The binder covers one face of a long helix in a bacterial DUF4145 domain-containing protein, along with parts of a neighbouring helix and nearby loops. This target surface mixes hydrophobic side chains with charged and polar ones, and the 73-residue minibinder lays its second and third helices against it.

Target sequence: MSIEQEGKEDKKNDDLDLFKKRIEDAIVTQIFMELSVVKDNTRSLVLVTHGFIELLVNVLVDHYLKNSKKVTSDERSYPHSIKILLLNELGIIEDNQYKVFDWFRKLRNKAAHQPIFHVTKNDLKNLSPKKFREPKNFYNFCFEFMGGFWNQHIPIFRTKFAPGLGGENDEADGI

Starting binder sequence: VLEELRSLAKQLESSKNLSSALEIFDKIQSIVFSAAKSGELSPEEAVEIFSLFQKAIRAFYDRAQDPDLALDQ

Predicted starting complex, target first:
């Protein structure tokens, strides 16, 4: 093999690796576009944001816990509220993130069960910085909060979404 | 934004090598992400941009699997 052929093969492999990384990053952009599609509907913003939080929390549990399949597969024993508590007790998410995650969980429960639902100024009164206490800024809060959480754990999240864009998470190991 | 994305998507589909496809896709993703971050998109604009982005992702993935691009010229 000539030096030129070896150099072309190495460049091609580097380009293919970059392709894979760009596909991984595209998942994040798609999720943020889901928020943009629903930005005028605060019920939908709550549901989409909480759904993404649940997805990412499961990725962190799967990464950090040795017997993670038991925790992620048994939603009755390990509901989302327990998963975020576990991550906080392990120091993986900070106290302020835990409080915001738990607040989203409670807000999602209201959004799912109330036939007339809007995010109100009272719902937002404890958010920081103060600009996010206004309902008109709720889309920006969802975007900024999810973006920050994603960036904080980006090496883990990238590796979990690479092959299937999050589509095929279960091996055929049974449950 | 849409006209630019449509033009870039066509360039991606006709790209001649992986390096060009990477550059074009990076531009597409940057435009889409910046538009989402702006908070200025109407839901209708967001739906159209999302559709274009999903098509661009498919085109980008197909370029990586194209055997002619694997020959690198």
């Amino acid at each position: 093999m000539s030096i030129e052929q070896e150099g072309k093969e190495d460049k091609k492999n580097d380009d293919l690796d970059l392709f894979k990384k760009r596909i991984e990053d595209a998942i994040v952009t798609q999720i943020f576009m889901e928020l943009s599609v629903v930005k005028d509907n605060t019920r939908s913003l709550v549901l989409v944001t909480h759904g993404f939080i649940e997805l990412l929390v499961n990725v962190l549990v799967d990464h950090y816990l040795k017997n993670s399949k038991k925790v992620t597969s048994d939603e009755r024993s390990y509901p989302h509220s327990i998963k975020i508590l576990l991550l906080n007790e392990l120091g993986i998410i900070e106290d302020n993130q835990y409080k915001v995650f738990d607040w989203f969980r409670k807000l999602r429960n209201k959004a799912a069960h109330q036939p007339i639902f809007h995010v109100t100024k009272n719902d937002l009164k404890n958010l920081s910085p103060k600009k996010f206490r206004e309902p008109k800024n709720f889309y920006n809060f969802c975007f900024e909060f999810m973006g920050g959480f994603w960036n904080q754990h980006i090496p883990i999240f990238r590796t979990k979404f690479a092959p299937g864009l999050g589509g095929e998470n279960d091996e055929a190991d049974g449950i | 934004v849409l006209e630019e994305l449509r033009s870039l998507a066509k360039q991606l589909e006709s790209s001649k090598n992986l390096s060009s496809a990477l550059e074009i896709f990076d531009k597409i993703q940057s435009i889409v992400f910046s538009a989402a971050k702006s908070g200025e998109l109407s839901p209708e604009e967001a739906v159209e941009i999302f559709s274009l982005f999903q098509k661009a992702i498919r085109a980008f993935y197909d370029r990586a699997q194209d055997p002619d691009l694997a020959l690198d010229q």

Every structure and binding outcome here is a computational prediction, and none has been measured. Each mutant is made from, and compared with, the best design so far, called the incumbent. All mutations are in the binder.

## Mutant 1: L18A + P43L

Binder Leu18, in helix 2, rests against target Asp15, Leu16 and Phe19, while Pro43, in helix 3, meets target Asp40 at the opposite end of the interface. The mutant ranks far lower, and the starting design stays. The model cannot place this binder reliably, so there are no new contacts to inspect. Alanine probably leaves the hydrophobic patch around target Phe19 poorly covered, but this pair alone cannot separate the two mutations.

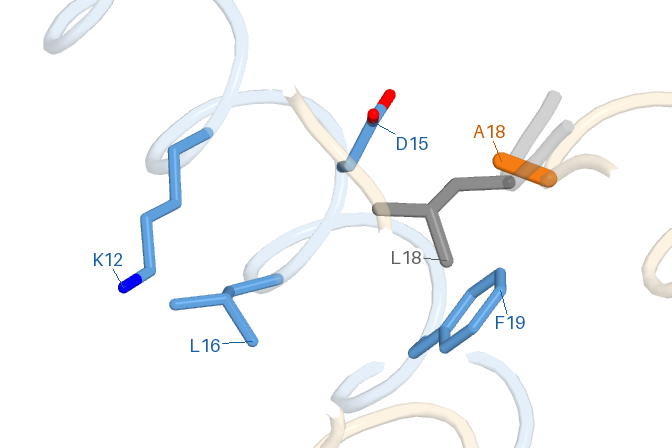
L18A is shown with target Lys12, Asp15, Leu16 and Phe19, with the old side chain in gray, the new one in orange and target residues in blue. In every panel, a dashed line is a polar contact in that particular model; the discussion ignores those that don't recur across predictions.

## Mutant 2: A21Q + F50R

Binder Ala21 touches target Phe19, and Phe50, in helix 3, lies across target Gln30, Met33 and Glu34. This pair outperforms the start in silico and becomes the incumbent. Gln21 only grazes Phe19, whereas Arg50 forms a salt bridge with Glu34 and lies against target Met33 and Val37. Arginine plausibly suits this spot because it offers both a hydrocarbon stem and a charged tip, although neither mutation is tested alone.

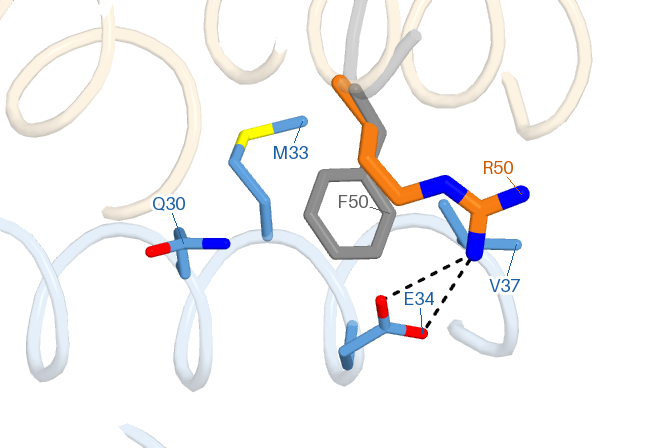
F50R is shown with target Gln30, Met33, Glu34 and Val37.

## Mutant 3: L22I + D26W

In binder helix 2, Leu22 contacts the target's Leu18 and Phe19, and Asp26 makes a salt bridge with target Arg22. By the model, the mutant is far less likely to bind, and it is dropped. No dependable bound arrangement emerges. Tryptophan removes the charge that pairs with Arg22 and adds considerable bulk, though isoleucine's different branching could also contribute.

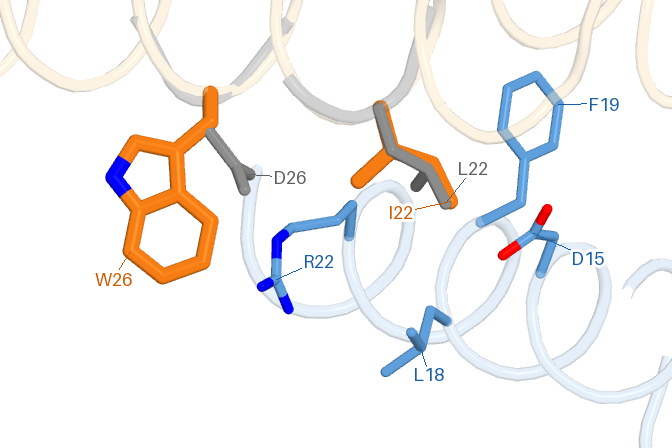
L22I + D26W, laid onto the earlier design's pose, is shown with target Asp15, Leu18, Phe19 and Arg22.

## Mutant 4: Q29M

Binder Gln29, in helix 2, sits against target Ala26 and Thr29 and hydrogen-bonds to the threonine. Methionine is predicted to be harmful, so glutamine stays. The new side chain touches target Asp25, Ala26 and Thr29, but the hydrogen bond is gone. Nonpolar contact apparently does not make up for that polar partnership.

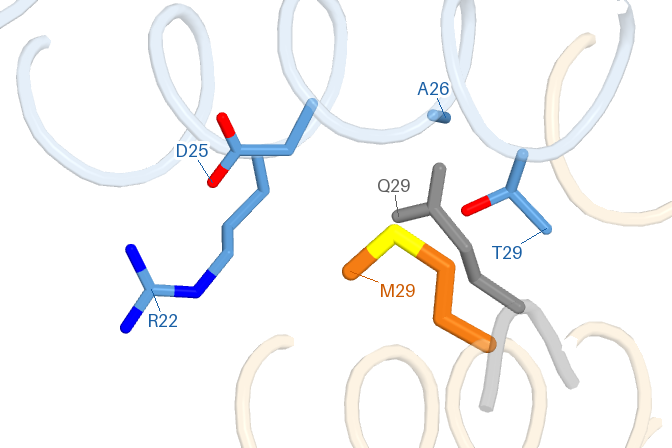
Q29M is shown with target Arg22, Asp25, Ala26 and Thr29.

## Mutant 5: Q21N + L22I

Binder Gln21 brushes target Phe19, and Leu22 leans on the target's Leu18 and Phe19. The mutant ranks about level with the incumbent and is not adopted. Asn21 has no lasting contact, while Ile22 keeps the leucine's partners and adds target Asp15. Since isoleucine is tolerated here, D26W becomes the likelier cause of the decline in mutant 3.

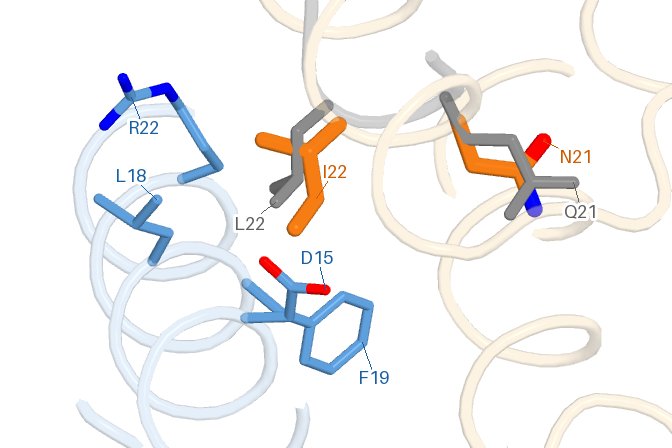
Q21N + L22I is shown with target Asp15, Leu18, Phe19 and Arg22.

## Mutant 6: A36S + A70D

Binder Ala36, in helix 2, touches target Phe32 and makes a backbone hydrogen bond to target Tyr139. Ala70, in the binder's tail, has no stable partner. This mutant underperforms in silico and is set aside. Ser36 keeps the hydrogen bond but loses Phe32, and Asp70 remains unengaged. A hydroxyl may suit the aromatic surroundings poorly, or the added negative charge may be unwelcome near an acidic target.

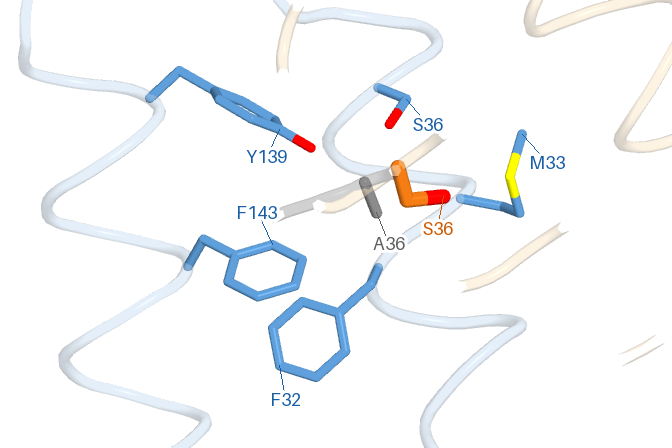
A36S is shown with target Phe32, Met33, Ser36, Tyr139 and Phe143.

## Mutant 7: I57V

Binder Ile57, in helix 3, contacts target Ala26 and Gln30. Shortening it is predicted to be harmless, but brings no gain, so the incumbent stands. Val57 retains Ala26 and no longer reaches Gln30, which suggests that isoleucine's extra carbon contributes little.

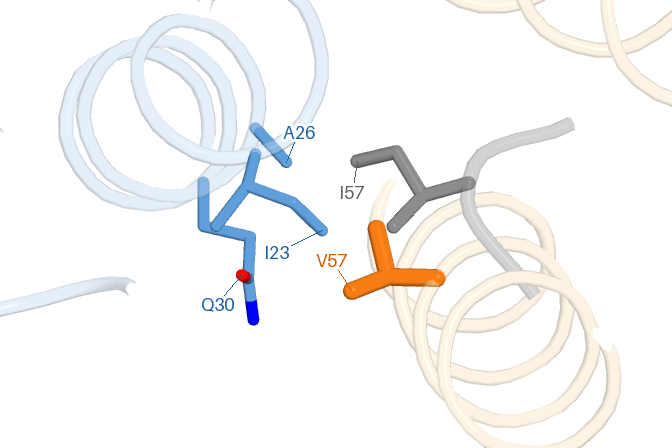
I57V is shown with target Ile23, Ala26 and Gln30.

## Mutant 8: L41Y + D72N

Binder Leu41, in the loop between the interface helices, hydrogen-bonds through its backbone to target Lys39, while Asp72 in the tail holds no steady contact. The mutant is predicted to bind more weakly and is not kept. Tyr41 preserves the backbone bond, lies against target Ser36 and Lys39, and hydrogen-bonds to Ser36. Asn72 stays free. Elsewhere, binder Phe33 gains target Thr29, but binder Ala46 loses Ser36. The tyrosine may therefore make its contacts at the expense of helix 3's fit, though D72N cannot be excluded.

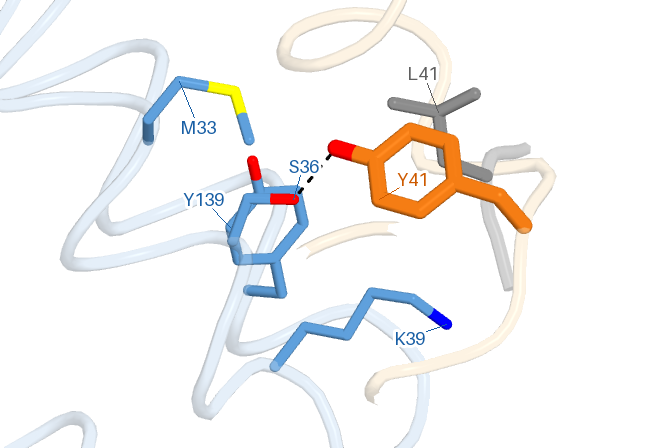
L41Y is shown with target Met33, Ser36, Lys39 and Tyr139.

## Mutant 9: Q29H

Binder Gln29, with its contact to target Ala26 and hydrogen bond to target Thr29, now becomes histidine. The mutation is predicted to be helpful and gives a new incumbent. His29 keeps these interactions and also reaches target Asp25. Elsewhere, binder Tyr61 gains target Pro163, while binder Phe25 and Asp26 lose close packing with target Ala26 and Arg22, respectively, though the salt bridge survives. Methionine also reaches Asp25, so histidine's advantage probably lies in broadening the contact while still hydrogen-bonding.

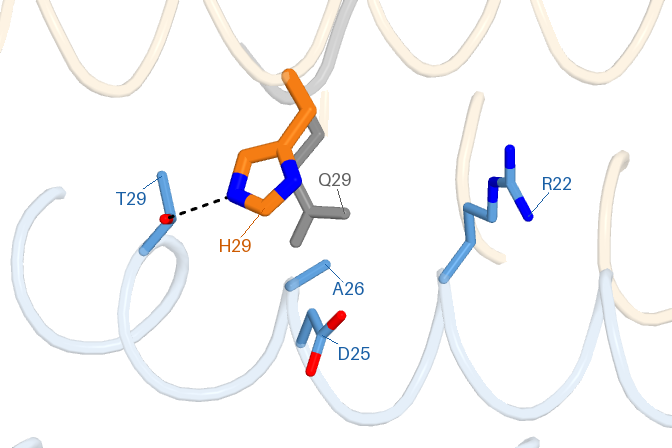
Q29H is shown with target Arg22, Asp25, Ala26 and Thr29.

## Mutant 10: R58Y + R63E

In binder helix 3, Arg58 and Arg63 make only glancing contact with target Glu168 and Phe19, respectively. By the model, the mutant is about as likely to bind as the incumbent, which is retained. Neither new residue engages the target steadily. Binder Leu18 also loses target Phe19, and binder Phe60 loses target Arg22, without evident cost. Both binder arginines seem peripheral to the interface.

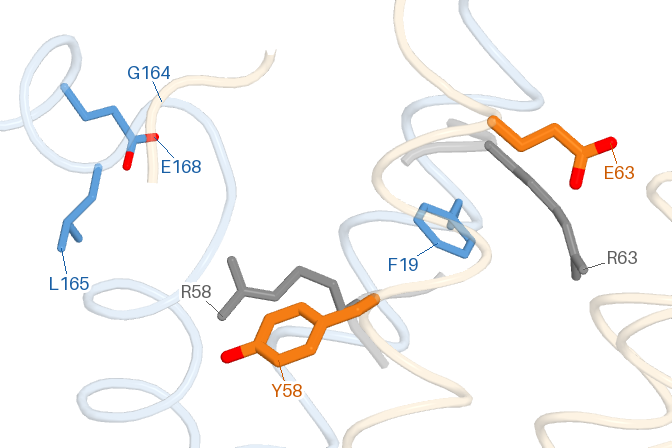
R58Y + R63E is shown with target Phe19, Gly164, Leu165 and Glu168.

## Mutant 11: P43L + L69A

Binder Pro43 meets target Asp40, and Leu69 reaches from the tail to target Phe19. The ranking is essentially unchanged, and neither mutation is carried forward. Leu43 contacts target Val37 instead, and Ala69 has no regular partner. Binder Tyr61 trades target Pro163 for Leu165, and binder Ala64 loses Phe19. The tolerance of P43L, albeit in a different background, points to L18A as the main liability in mutant 1.

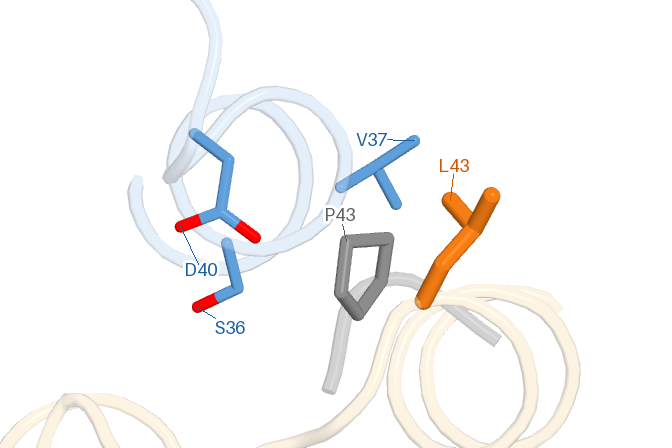
P43L is shown with target Ser36, Val37 and Asp40.

## Mutant 12: R58P + Y61V

Binder Arg58 skims target Glu168, while Tyr61, a turn further along helix 3, spans target Ile23, Pro163 and Gly164. The pair underperforms by a wide margin in silico and is discarded. Pro58 makes no persistent contact, and Val61 reaches only Ile23. The binder gains some contacts through helix 2 and the following loop, but its Arg50 loses target Met33 and its Phe60 loses target Arg22. Proline probably distorts helix 3, and valine is too short to replace the aromatic ring, so either could be responsible.

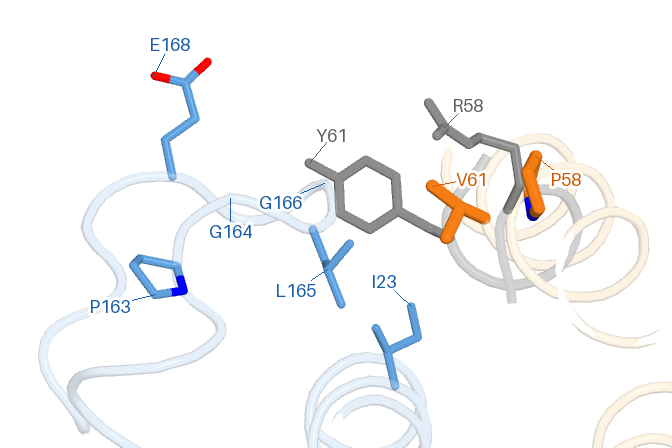
R58P + Y61V is shown with target Ile23, Pro163, Gly164, Leu165, Gly166 and Glu168.

## Mutant 13: D26A + R58L

Binder Asp26 pairs with the charge of target Arg22, and Arg58 lies just within reach of target Glu168. This mutant ranks far below the incumbent and is rejected. The model finds no convincing placement for it. Because mutant 10 tolerates the loss of Arg58, suspicion falls on the missing salt bridge. Mutant 3 agrees, although Asp26 is never changed alone.

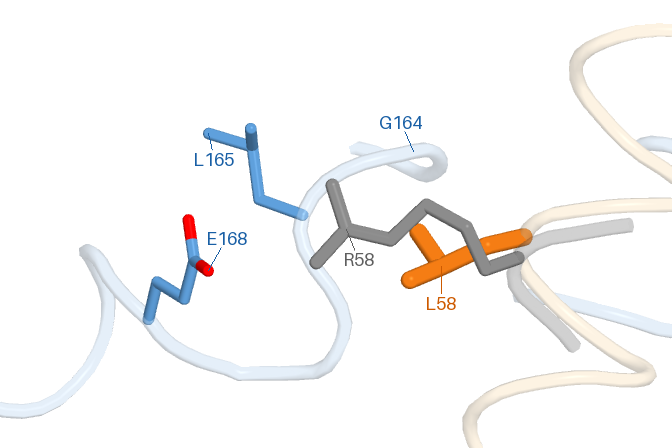
R58L, with the mutant laid onto the earlier design's pose, is shown with target Gly164, Leu165 and Glu168.

## Mutant 14: A46V

Binder Ala46, in helix 3, sits against target Ser36 and Val37. With valine, the design is predicted to bind much more weakly, so alanine remains. Val46 touches only Val37. Nearby, binder Val47 loses Val37 and binder Arg50 loses target Met33, while contacts along helix 2 rearrange. The likely reason is that the chains approach too closely here for a branched side chain, which pushes its neighbours off the target.

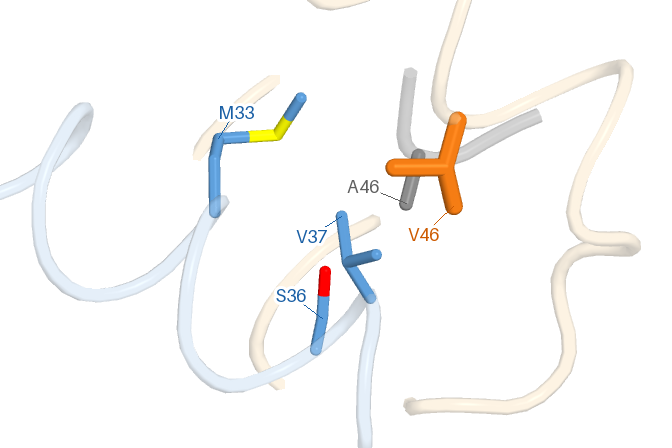
A46V is shown with target Met33, Ser36 and Val37.

## Mutant 15: L71A

Binder Leu71 lies in the tail, with no consistent target contact. Trimming it is predicted to be harmless, and the incumbent is unchanged. Ala71 is equally unengaged, as expected of a position outside the interface.

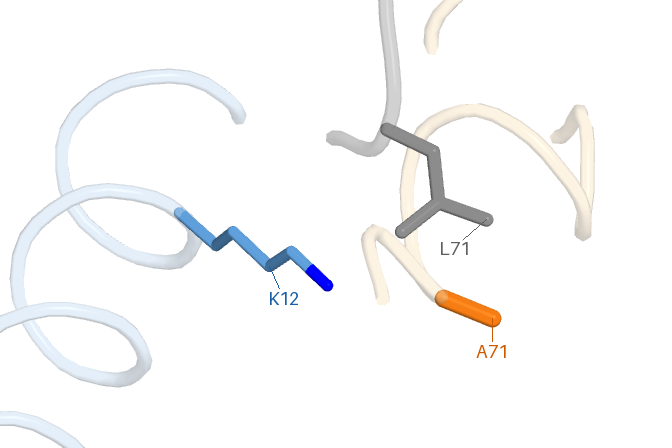
L71A, with the old binder laid onto the new pose, is shown with target Lys12.

## Mutant 16: A46K

Lysine now replaces binder Ala46, whose methyl group faces target Ser36 and Val37. The mutation is predicted to be very harmful and is left behind. Lys46 keeps both partners and even hydrogen-bonds to the backbone of Ser36. Yet, as with valine, binder Val47 loses Val37 and binder Arg50 loses target Met33. Helix 2 gains some contacts, but its Phe33 leaves target Phe32. That such different side chains disturb the same neighbours suggests that size is the problem.

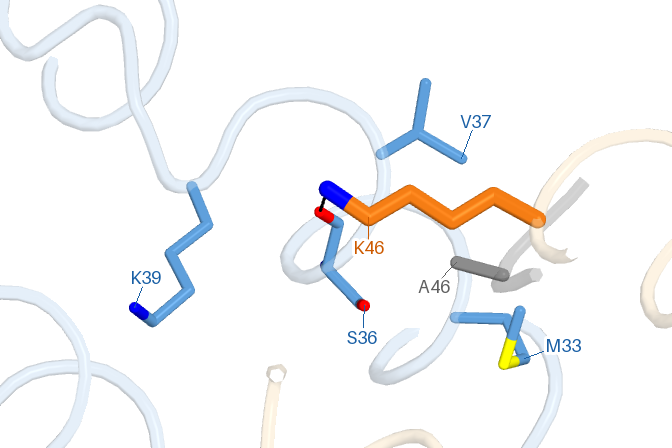
A46K is shown with target Met33, Ser36, Val37 and Lys39.

## Mutant 17: A64F

Binder Ala64, late in helix 3, contacts target Phe19. The mutant performs about equally in silico and does not replace the incumbent. Phe64 spreads over target Leu16, Phe19 and Lys20, so there appears to be room for a ring. The contacts do not explain why the wider coverage brings no gain.

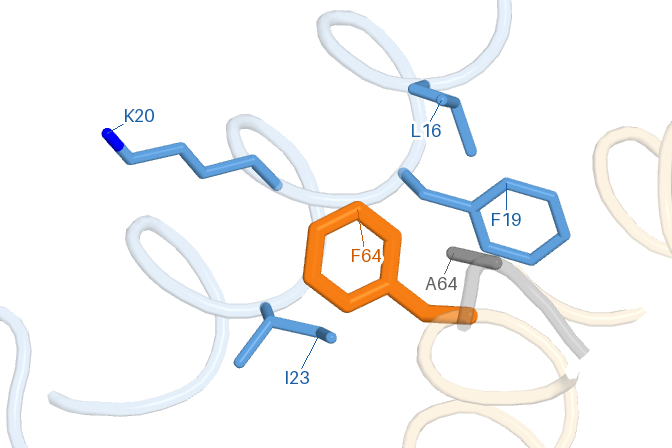
A64F is shown with target Leu16, Phe19, Lys20 and Ile23.

## What the predictions favor

The best design overall is mutant 9, which carries A21Q + Q29H + F50R. It ranks far higher than the start, and its interface is predicted with confidence.

Final binder sequence: VLEELRSLAKQLESSKNLSSQLEIFDKIHSIVFSAAKSGELSPEEAVEIRSLFQKAIRAFYDRAQDPDLALDQ

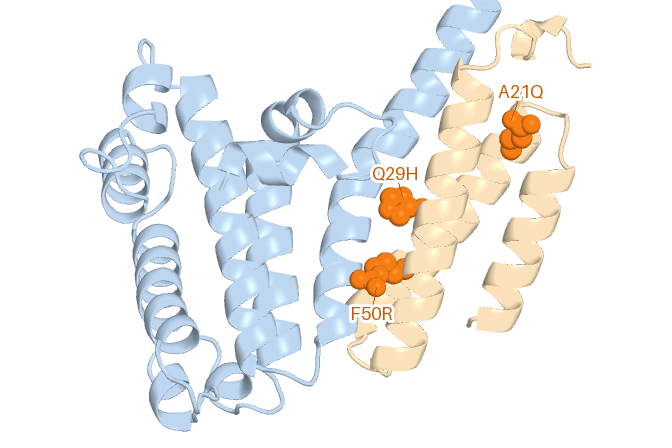
The whole final complex is shown with the target in pale blue, the binder in pale orange and the side chains that differ from the start as orange spheres.

The predictions favor a hydrophobic binder face with well-matched polar groups. These are an acid at position 26 for target Arg22, a hydrogen-bonding histidine at 29 for target Thr29, and probably arginine at 50 for target Glu34. Only the histidine's benefit is isolated by a single mutation. Paired mutations also suggest keeping a leucine-sized hydrophobe at binder position 18, beside target Phe19, and an aromatic ring at 61, between target Ile23 and the Pro163 loop. Binder Phe25, Val32, Phe33, Ile49, Phe53 and Phe60 supply much of the remaining contact but are untested. Modest aliphatic swaps are tolerated at 22 and 57, while changes at 43, 63, 64 and in the tail show no predicted gain.

Binder position 46 is best kept as small as alanine. More tentatively, the predictions argue against a polar residue at 36, a bulky ring at 41 and proline in the middle of helix 3. Against this target, they favor preserving the close fit of the helices and their polar pairings over simply adding contacts.